Student: The target is an enolase N-terminal domain-containing protein from Vibrio: MALIKAVTAKKGTDSKGDETIIAIVTLESGKSGRASPPPSFFNGLSEVERNDLVAKSIKTINELLNDKIMSLDSFQQEKIDNELISTDDLDKESVLAKISVLTVSLANARAAANEKNIPLYEHIASLSRSHIKIRD

The starting nanobody, numbered sequentially, is: QVQLQESGGGLVQAGGSLRLSCAASGRTFSIFVMAWFRQTPGKEREFVAAIGDTSTLTLYADSVKGRLTISRGNAKNTVSLQMNVLKPDDTAVYYCAAIVMTDDEDYTYWGQGTQVTVSS

Tutor: Every structure and binding outcome here is computed rather than measured.

Student: The binder's CDR3 residue Asp106 forms a salt bridge with target Arg110. Is predicted binding up, down or flat after Asp106Trp?

Tutor: Far down. Trp106 lies against target Ser36, Pro37, Pro38 and Leu106, but the salt bridge goes, as does binder Glu105's hydrogen bond to Arg110. The bulky ring probably displaces its neighbours.

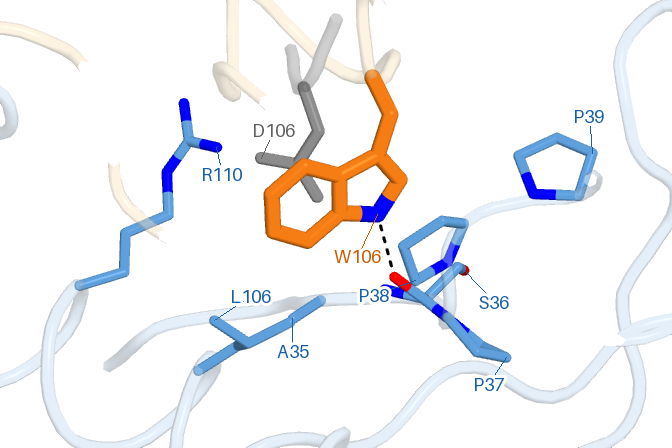
Asp106Trp near target Ser36, Pro38 and Arg110, with the old side chain gray, the new one orange and target residues blue. Throughout, dashed lines are the polar contacts of just the one model drawn; some don't hold up in repeat predictions, and the text doesn't count them.

Student: Binder Phe29 contacts target Tyr121, Thr102 and Asp103 hydrogen-bond to target Arg110 and Leu120, and Thr108 grazes target Pro38. How does predicted binding shift with Phe29Val, Thr102Ile, Asp103Gln and Thr108Leu?

Tutor: Sharply downward. The mutant cannot be placed reliably, so contacts offer no explanation.

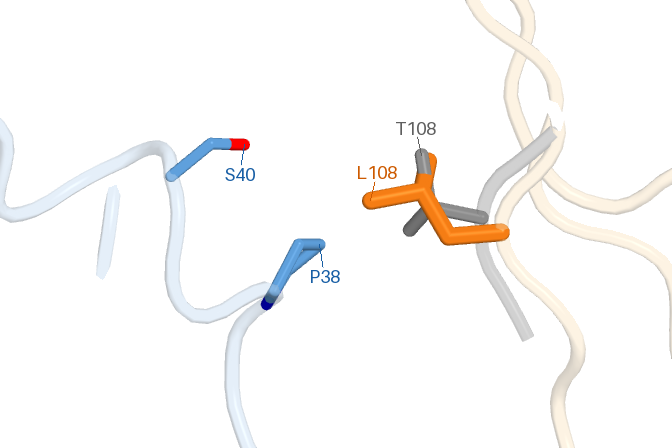
Thr108Leu, overlaid on the earlier pose, near target Pro38 and Ser40.

Student: Do Thr56Lys, Asp104Glu and Asp106Tyr damage the interface? Thr56 in CDR2 meets target Asp81 and Asn82, while Asp104 brushes Asp106's partner, target Arg110.

Tutor: Yes, predicted binding suffers badly. Tyr106 trades the salt bridge for target Pro37 through Pro39, Lys56 meets target Glu78, and binder Thr54 loses its hydrogen bond to Asp81. Bulk at 106 may again contribute.

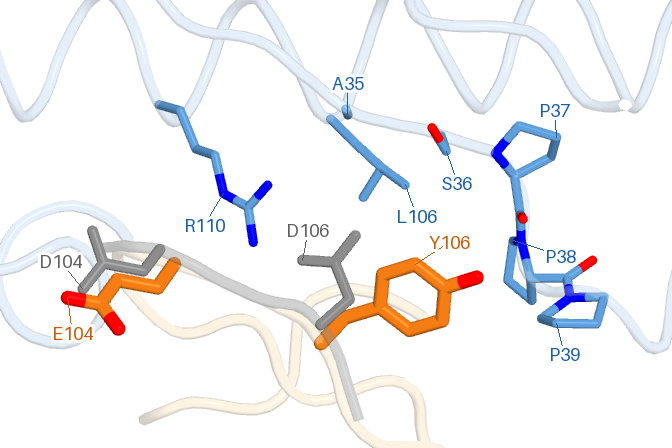
Asp106Tyr and Asp104Glu near target Pro37, Pro38 and Arg110.

Student: Next come Thr54Ser, Leu57Lys and Asp103Ser. Thr54 touches target Gln77, Glu78 and Asp81, Leu57 touches target Asp81 and Leu102, and Asp103 bonds to target Leu120's backbone. Up, down or flat?

Tutor: Far down in the prediction, with no dependable pose to show which mutation is responsible.

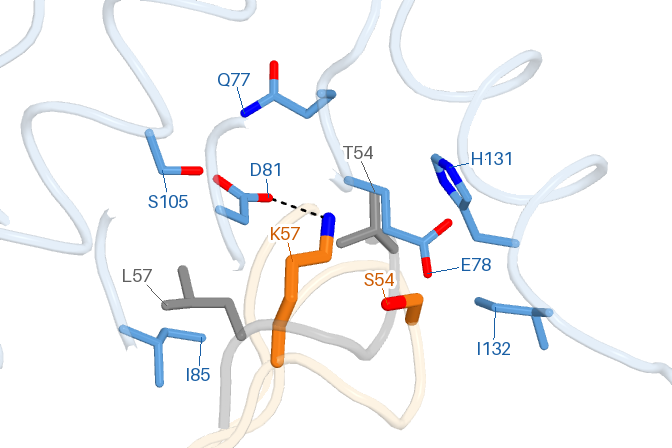
Thr54Ser and Leu57Lys with target Gln77, Glu78 and Asp81.

Student: Binder Ile31 and Ala50 skim target Ile124 and Phe41, Thr56 meets target Asp81 and Asn82, and Leu59 rests on target Lys98 and Leu102. How does binding shift with Ile31Leu, Ala50Lys, Thr56Val and Leu59Asn?

Tutor: It is predicted to fall steeply. The binder's placement is uncertain, leaving the cause open.

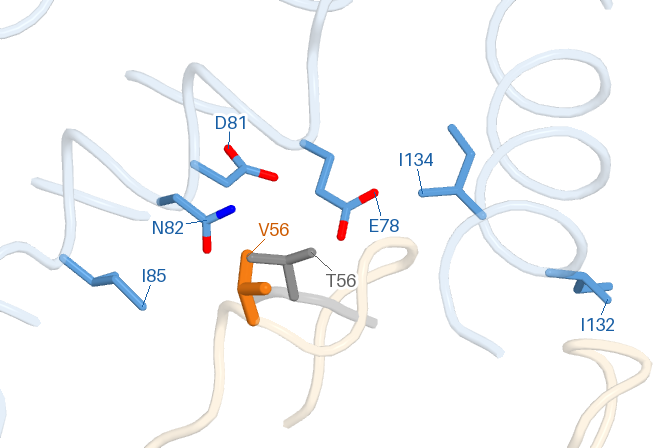
Thr56Val with target Glu78, Asp81 and Asn82.

Student: Would Leu57Gln, Leu59Asp and Thr102Val harm the interface? Both leucines touch target Leu102, and Thr102's backbone bonds to target Arg110.

Tutor: Yes, expected binding suffers greatly, so the starting sequence remains the working design. No trustworthy pose emerges, though making both leucines polar plausibly removes useful hydrophobic contact.

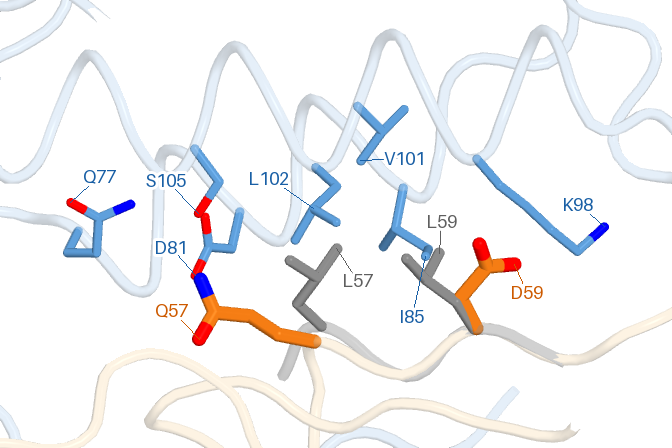
Leu57Gln and Leu59Asp, overlaid on the earlier pose, near target Asp81, Lys98 and Leu102.

Student: Phe32 in CDR1 sits against target Ser105, Leu106, Ala109 and Ile124. Binder Asp53 bonds to target Ser128, and Asp106 pairs with target Arg110. Up, down or flat after Phe32Tyr, Asp53Ile and Asp106Asn?

Tutor: Predicted binding is up, and this becomes the working design. In a shifted pose, Ile53 contacts target Gln77, Leu106 and Ile124, Asn106 bonds to the backbone of target Ser36 and Pro37, and Tyr32 has no stable partner. A hydrophobic residue at 53 may suit those helices better, but its effect isn't isolated.

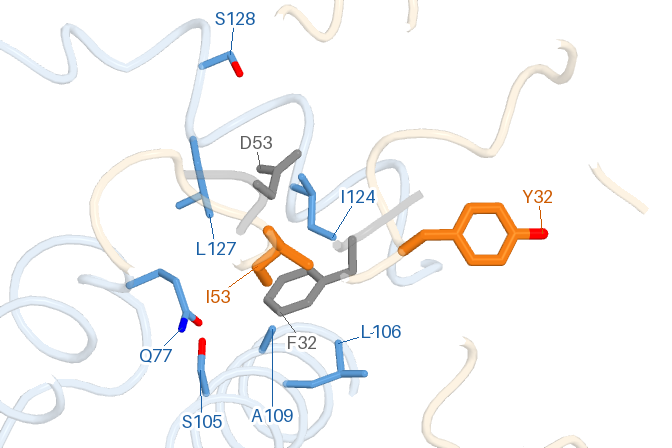
Asp53Ile and Phe32Tyr near target Gln77, Leu106 and Ile124.

Student: Does binding shift if Asn106Asp alone reverts the residue holding that target backbone?

Tutor: Predicted binding hardly moves, so Asn106 stays. The salt bridge to target Arg110 returns and the pose changes. Apparently the bridge and the backbone hydrogen bonds are comparable options for a compact side chain.

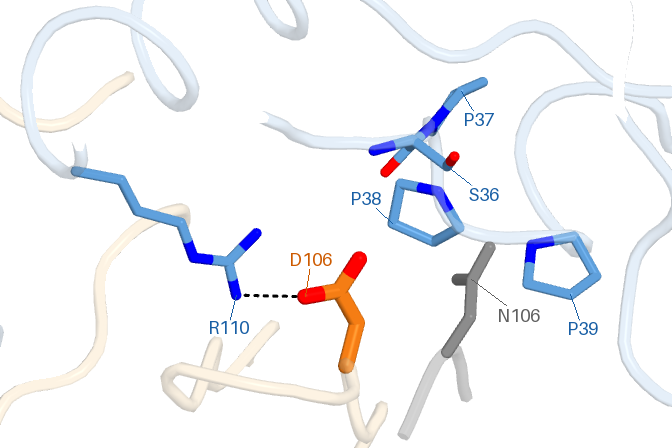
Asn106Asp near target Ser36, Pro37 and Arg110.

Student: Binder Phe29 now lacks any consistent contact. Does Phe29Ser damage the interface?

Tutor: No, predicted binding benefits, and Ser29 is kept. It only grazes target Tyr121, Ile124 and Ala125, but the binder resettles, and its Tyr32 hydrogen-bonds to target Gln77 and Ser105. Removing the large ring probably lets CDR1 seat that tyrosine.

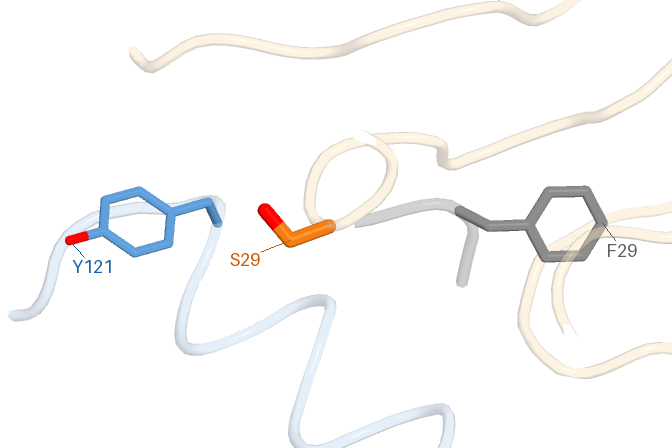
Phe29Ser near target Tyr121, with the old binder overlaid on the new pose.

Student: Besides Ser29's light contacts, binder Leu59 touches target Lys98, and Met101 touches target Leu106, Arg110 and Leu120. Up, down or flat after Ser29Ile, Leu59Trp and Met101Tyr?

Tutor: Far down, as modelled. Ile29 brushes target Tyr121, Trp59 adds target Leu102, and Tyr101 leaves Leu120 for target Ala35 and Ser36. The pose moves and binder Tyr32 loses its hydrogen bonds, which may outweigh the new contacts.

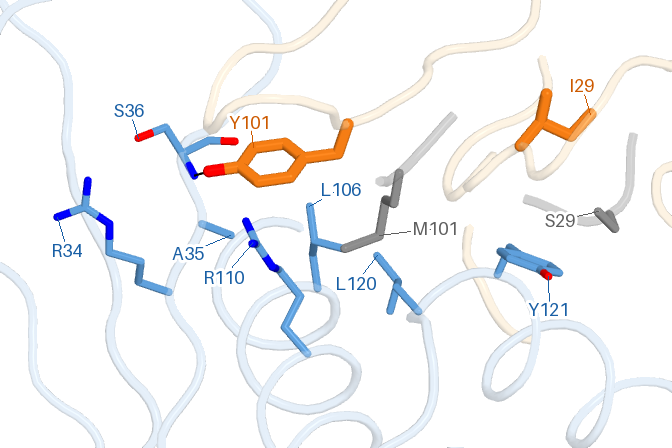
Met101Tyr and Ser29Ile near target Ser36, Arg110 and Tyr121.

Student: In CDR2, Ile53 now lies on target Leu127 and Ser128, Thr54 bonds to target Asp81, and Thr56 meets target Glu78. How does binding shift with Ile53Met, Thr54Leu and Thr56Glu?

Tutor: The prediction drops heavily. Met53 finds no lasting contact, Leu54 moves to target Ile124, Leu127 and Ser128, and Glu56 just reaches target Ile85. Leucine cannot replace threonine's hydroxyl, and the acidic target helix may repel glutamate.

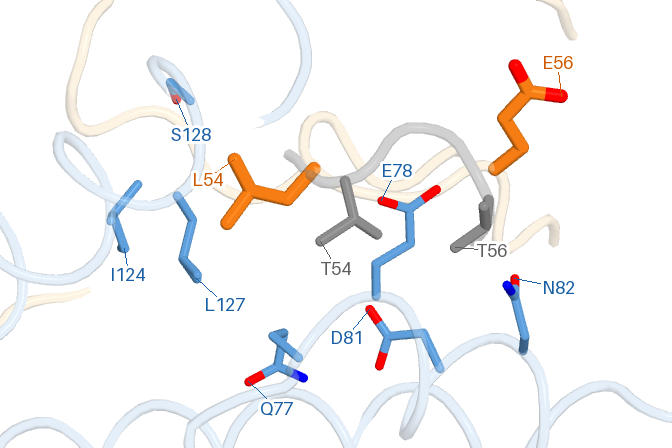
Thr54Leu and Thr56Glu near target Glu78, Asp81 and Leu127.

Student: Binder Tyr32 bonds to target Gln77 and Ser105 while nestling against Leu106, Ala109 and Ile124 there. Is Tyr32Arg damaging?

Tutor: Yes, predicted binding suffers. Arg32 touches target Leu120 and Ile124 in an altered pose, without those hydrogen bonds. A flexible, charged chain seems to fit this largely nonpolar site less well than a ring.

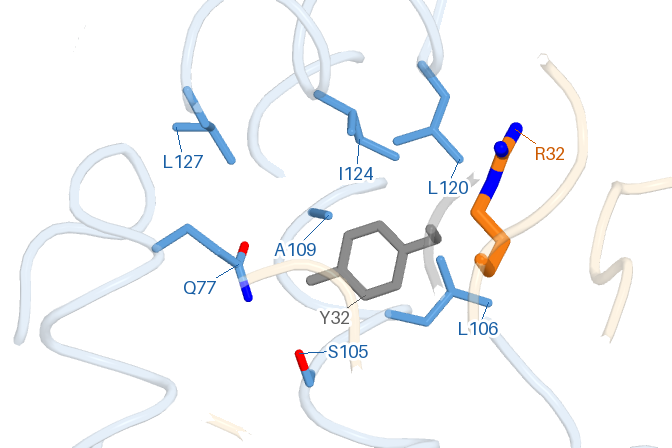
Tyr32Arg near target Gln77, Ser105 and Ile124.

Student: Binder Ile53 contacts target Leu127 and Ser128, Glu105's backbone bonds to target Arg110, and Asn106 bonds to target Ser36 and Arg110. Up, down or flat after Ile53Trp, Glu105Gly and Asn106Asp?

Tutor: Computed binding is far down. Asp106 regains its salt bridge, but Trp53 and Gly105 scarcely reach the target. Since Asn106Asp was neutral earlier, an oversized residue at 53 or a floppier CDR3 is the likelier cause.

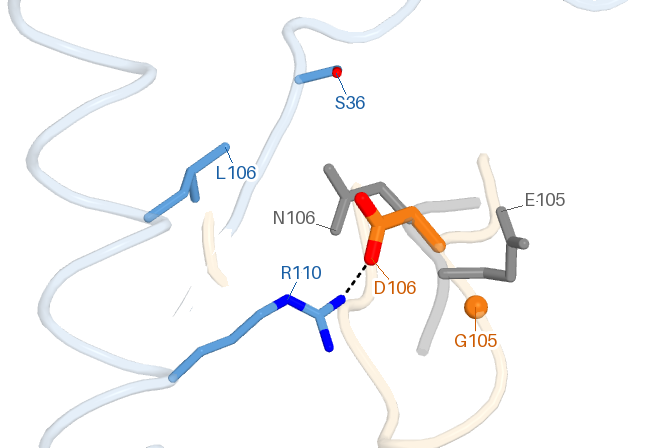
Asn106Asp and Glu105Gly near target Ser36, Leu106 and Arg110.

Student: How does binding shift with Ser30Gly, Gly52Thr, Thr56Val and Asp103Pro? Ser30 skims target Tyr121 and Ile124, Gly52 has no regular partner, Thr56 meets target Glu78, and Asp103 bonds to target Arg110 and Leu120.

Tutor: Upward in the prediction, and all four join the working design. Val56 covers target Glu78, Asp81 and Asn82, and binder Leu57 gains target Ile85 and Val101. Pro103 keeps only the backbone bond to Arg110, while Gly30 and Thr52 touch lightly. Snugger CDR2 packing may explain it, though no single mutation can be credited.

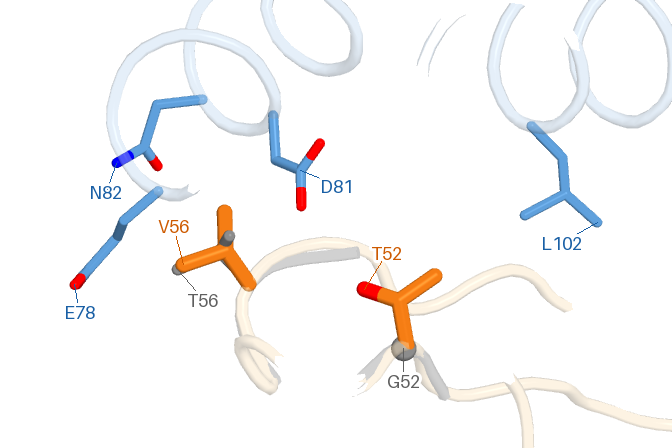
Thr56Val and Gly52Thr near target Glu78, Asp81, Asn82 and Leu102.

Student: Do Ile53Val, Pro103Asp, Glu105Asp and Asn106Asp hurt? Ile53 still rests on target Leu127 and Ser128, and the others bond to target Arg110.

Tutor: No, predicted binding holds, and the working design is unchanged. Val53 keeps those contacts and adds target Ile124. Asp103 and Asp105 retain the backbone bonds, which probably depend little on the side chain, while Asp106 makes only glancing contact.

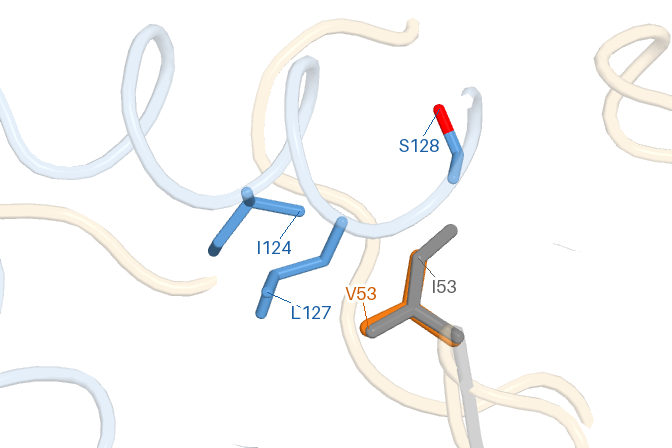
Ile53Val near target Ile124, Leu127 and Ser128.

Student: Which design is best overall?

Tutor: The one carrying Phe29Ser, Ser30Gly, Phe32Tyr, Gly52Thr, Asp53Ile, Thr56Val, Asp103Pro and Asp106Asn. Its interface is confidently modelled, and its predicted binding is far better than at the start: QVQLQESGGGLVQAGGSLRLSCAASGRTSGIYVMAWFRQTPGKEREFVAAITITSVLTLYADSVKGRLTISRGNAKNTVSLQMNVLKPDDTAVYYCAAIVMTPDENYTYWGQGTQVTVSS

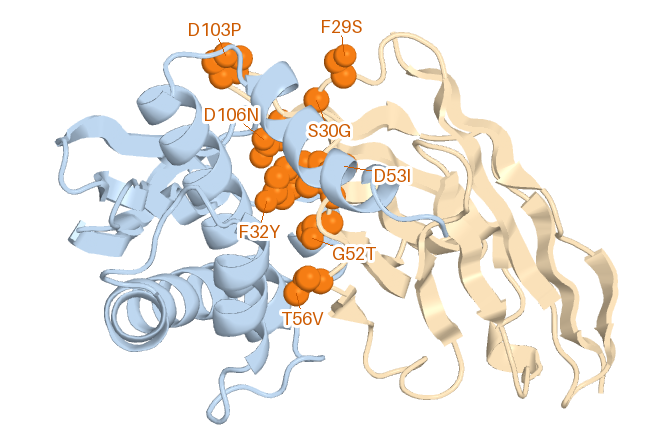
The final complex, with the target pale blue, the binder pale orange and side chains that differ from the start as orange spheres.

Student: What does this target want from a binder?

Tutor: In CDR1, the predictions favor a small residue at 29 and tyrosine at 32, whose ring meets target Leu106, Ala109 and Ile124 while it hydrogen-bonds to target Gln77 and Ser105. In CDR2, they favor modest branched hydrophobics at 53 and 56, Thr54 bonding to target Asp81, and leucines at 57 and 59, although that evidence comes from combined mutations.

In CDR3, they favor Met101 against target Leu106 and Leu120, backbone bonds to target Arg110, and compact asparagine or aspartate at 106. Framework Phe37 and Phe47, never varied, cover target Phe41.

They disfavor arginine at binder position 32 and large rings at 106, and less certainly bulk at 53 or polar replacements at 57 and 59. Extra contacts from a larger side chain seem a poor trade when they unseat the hydrogen bonds around it.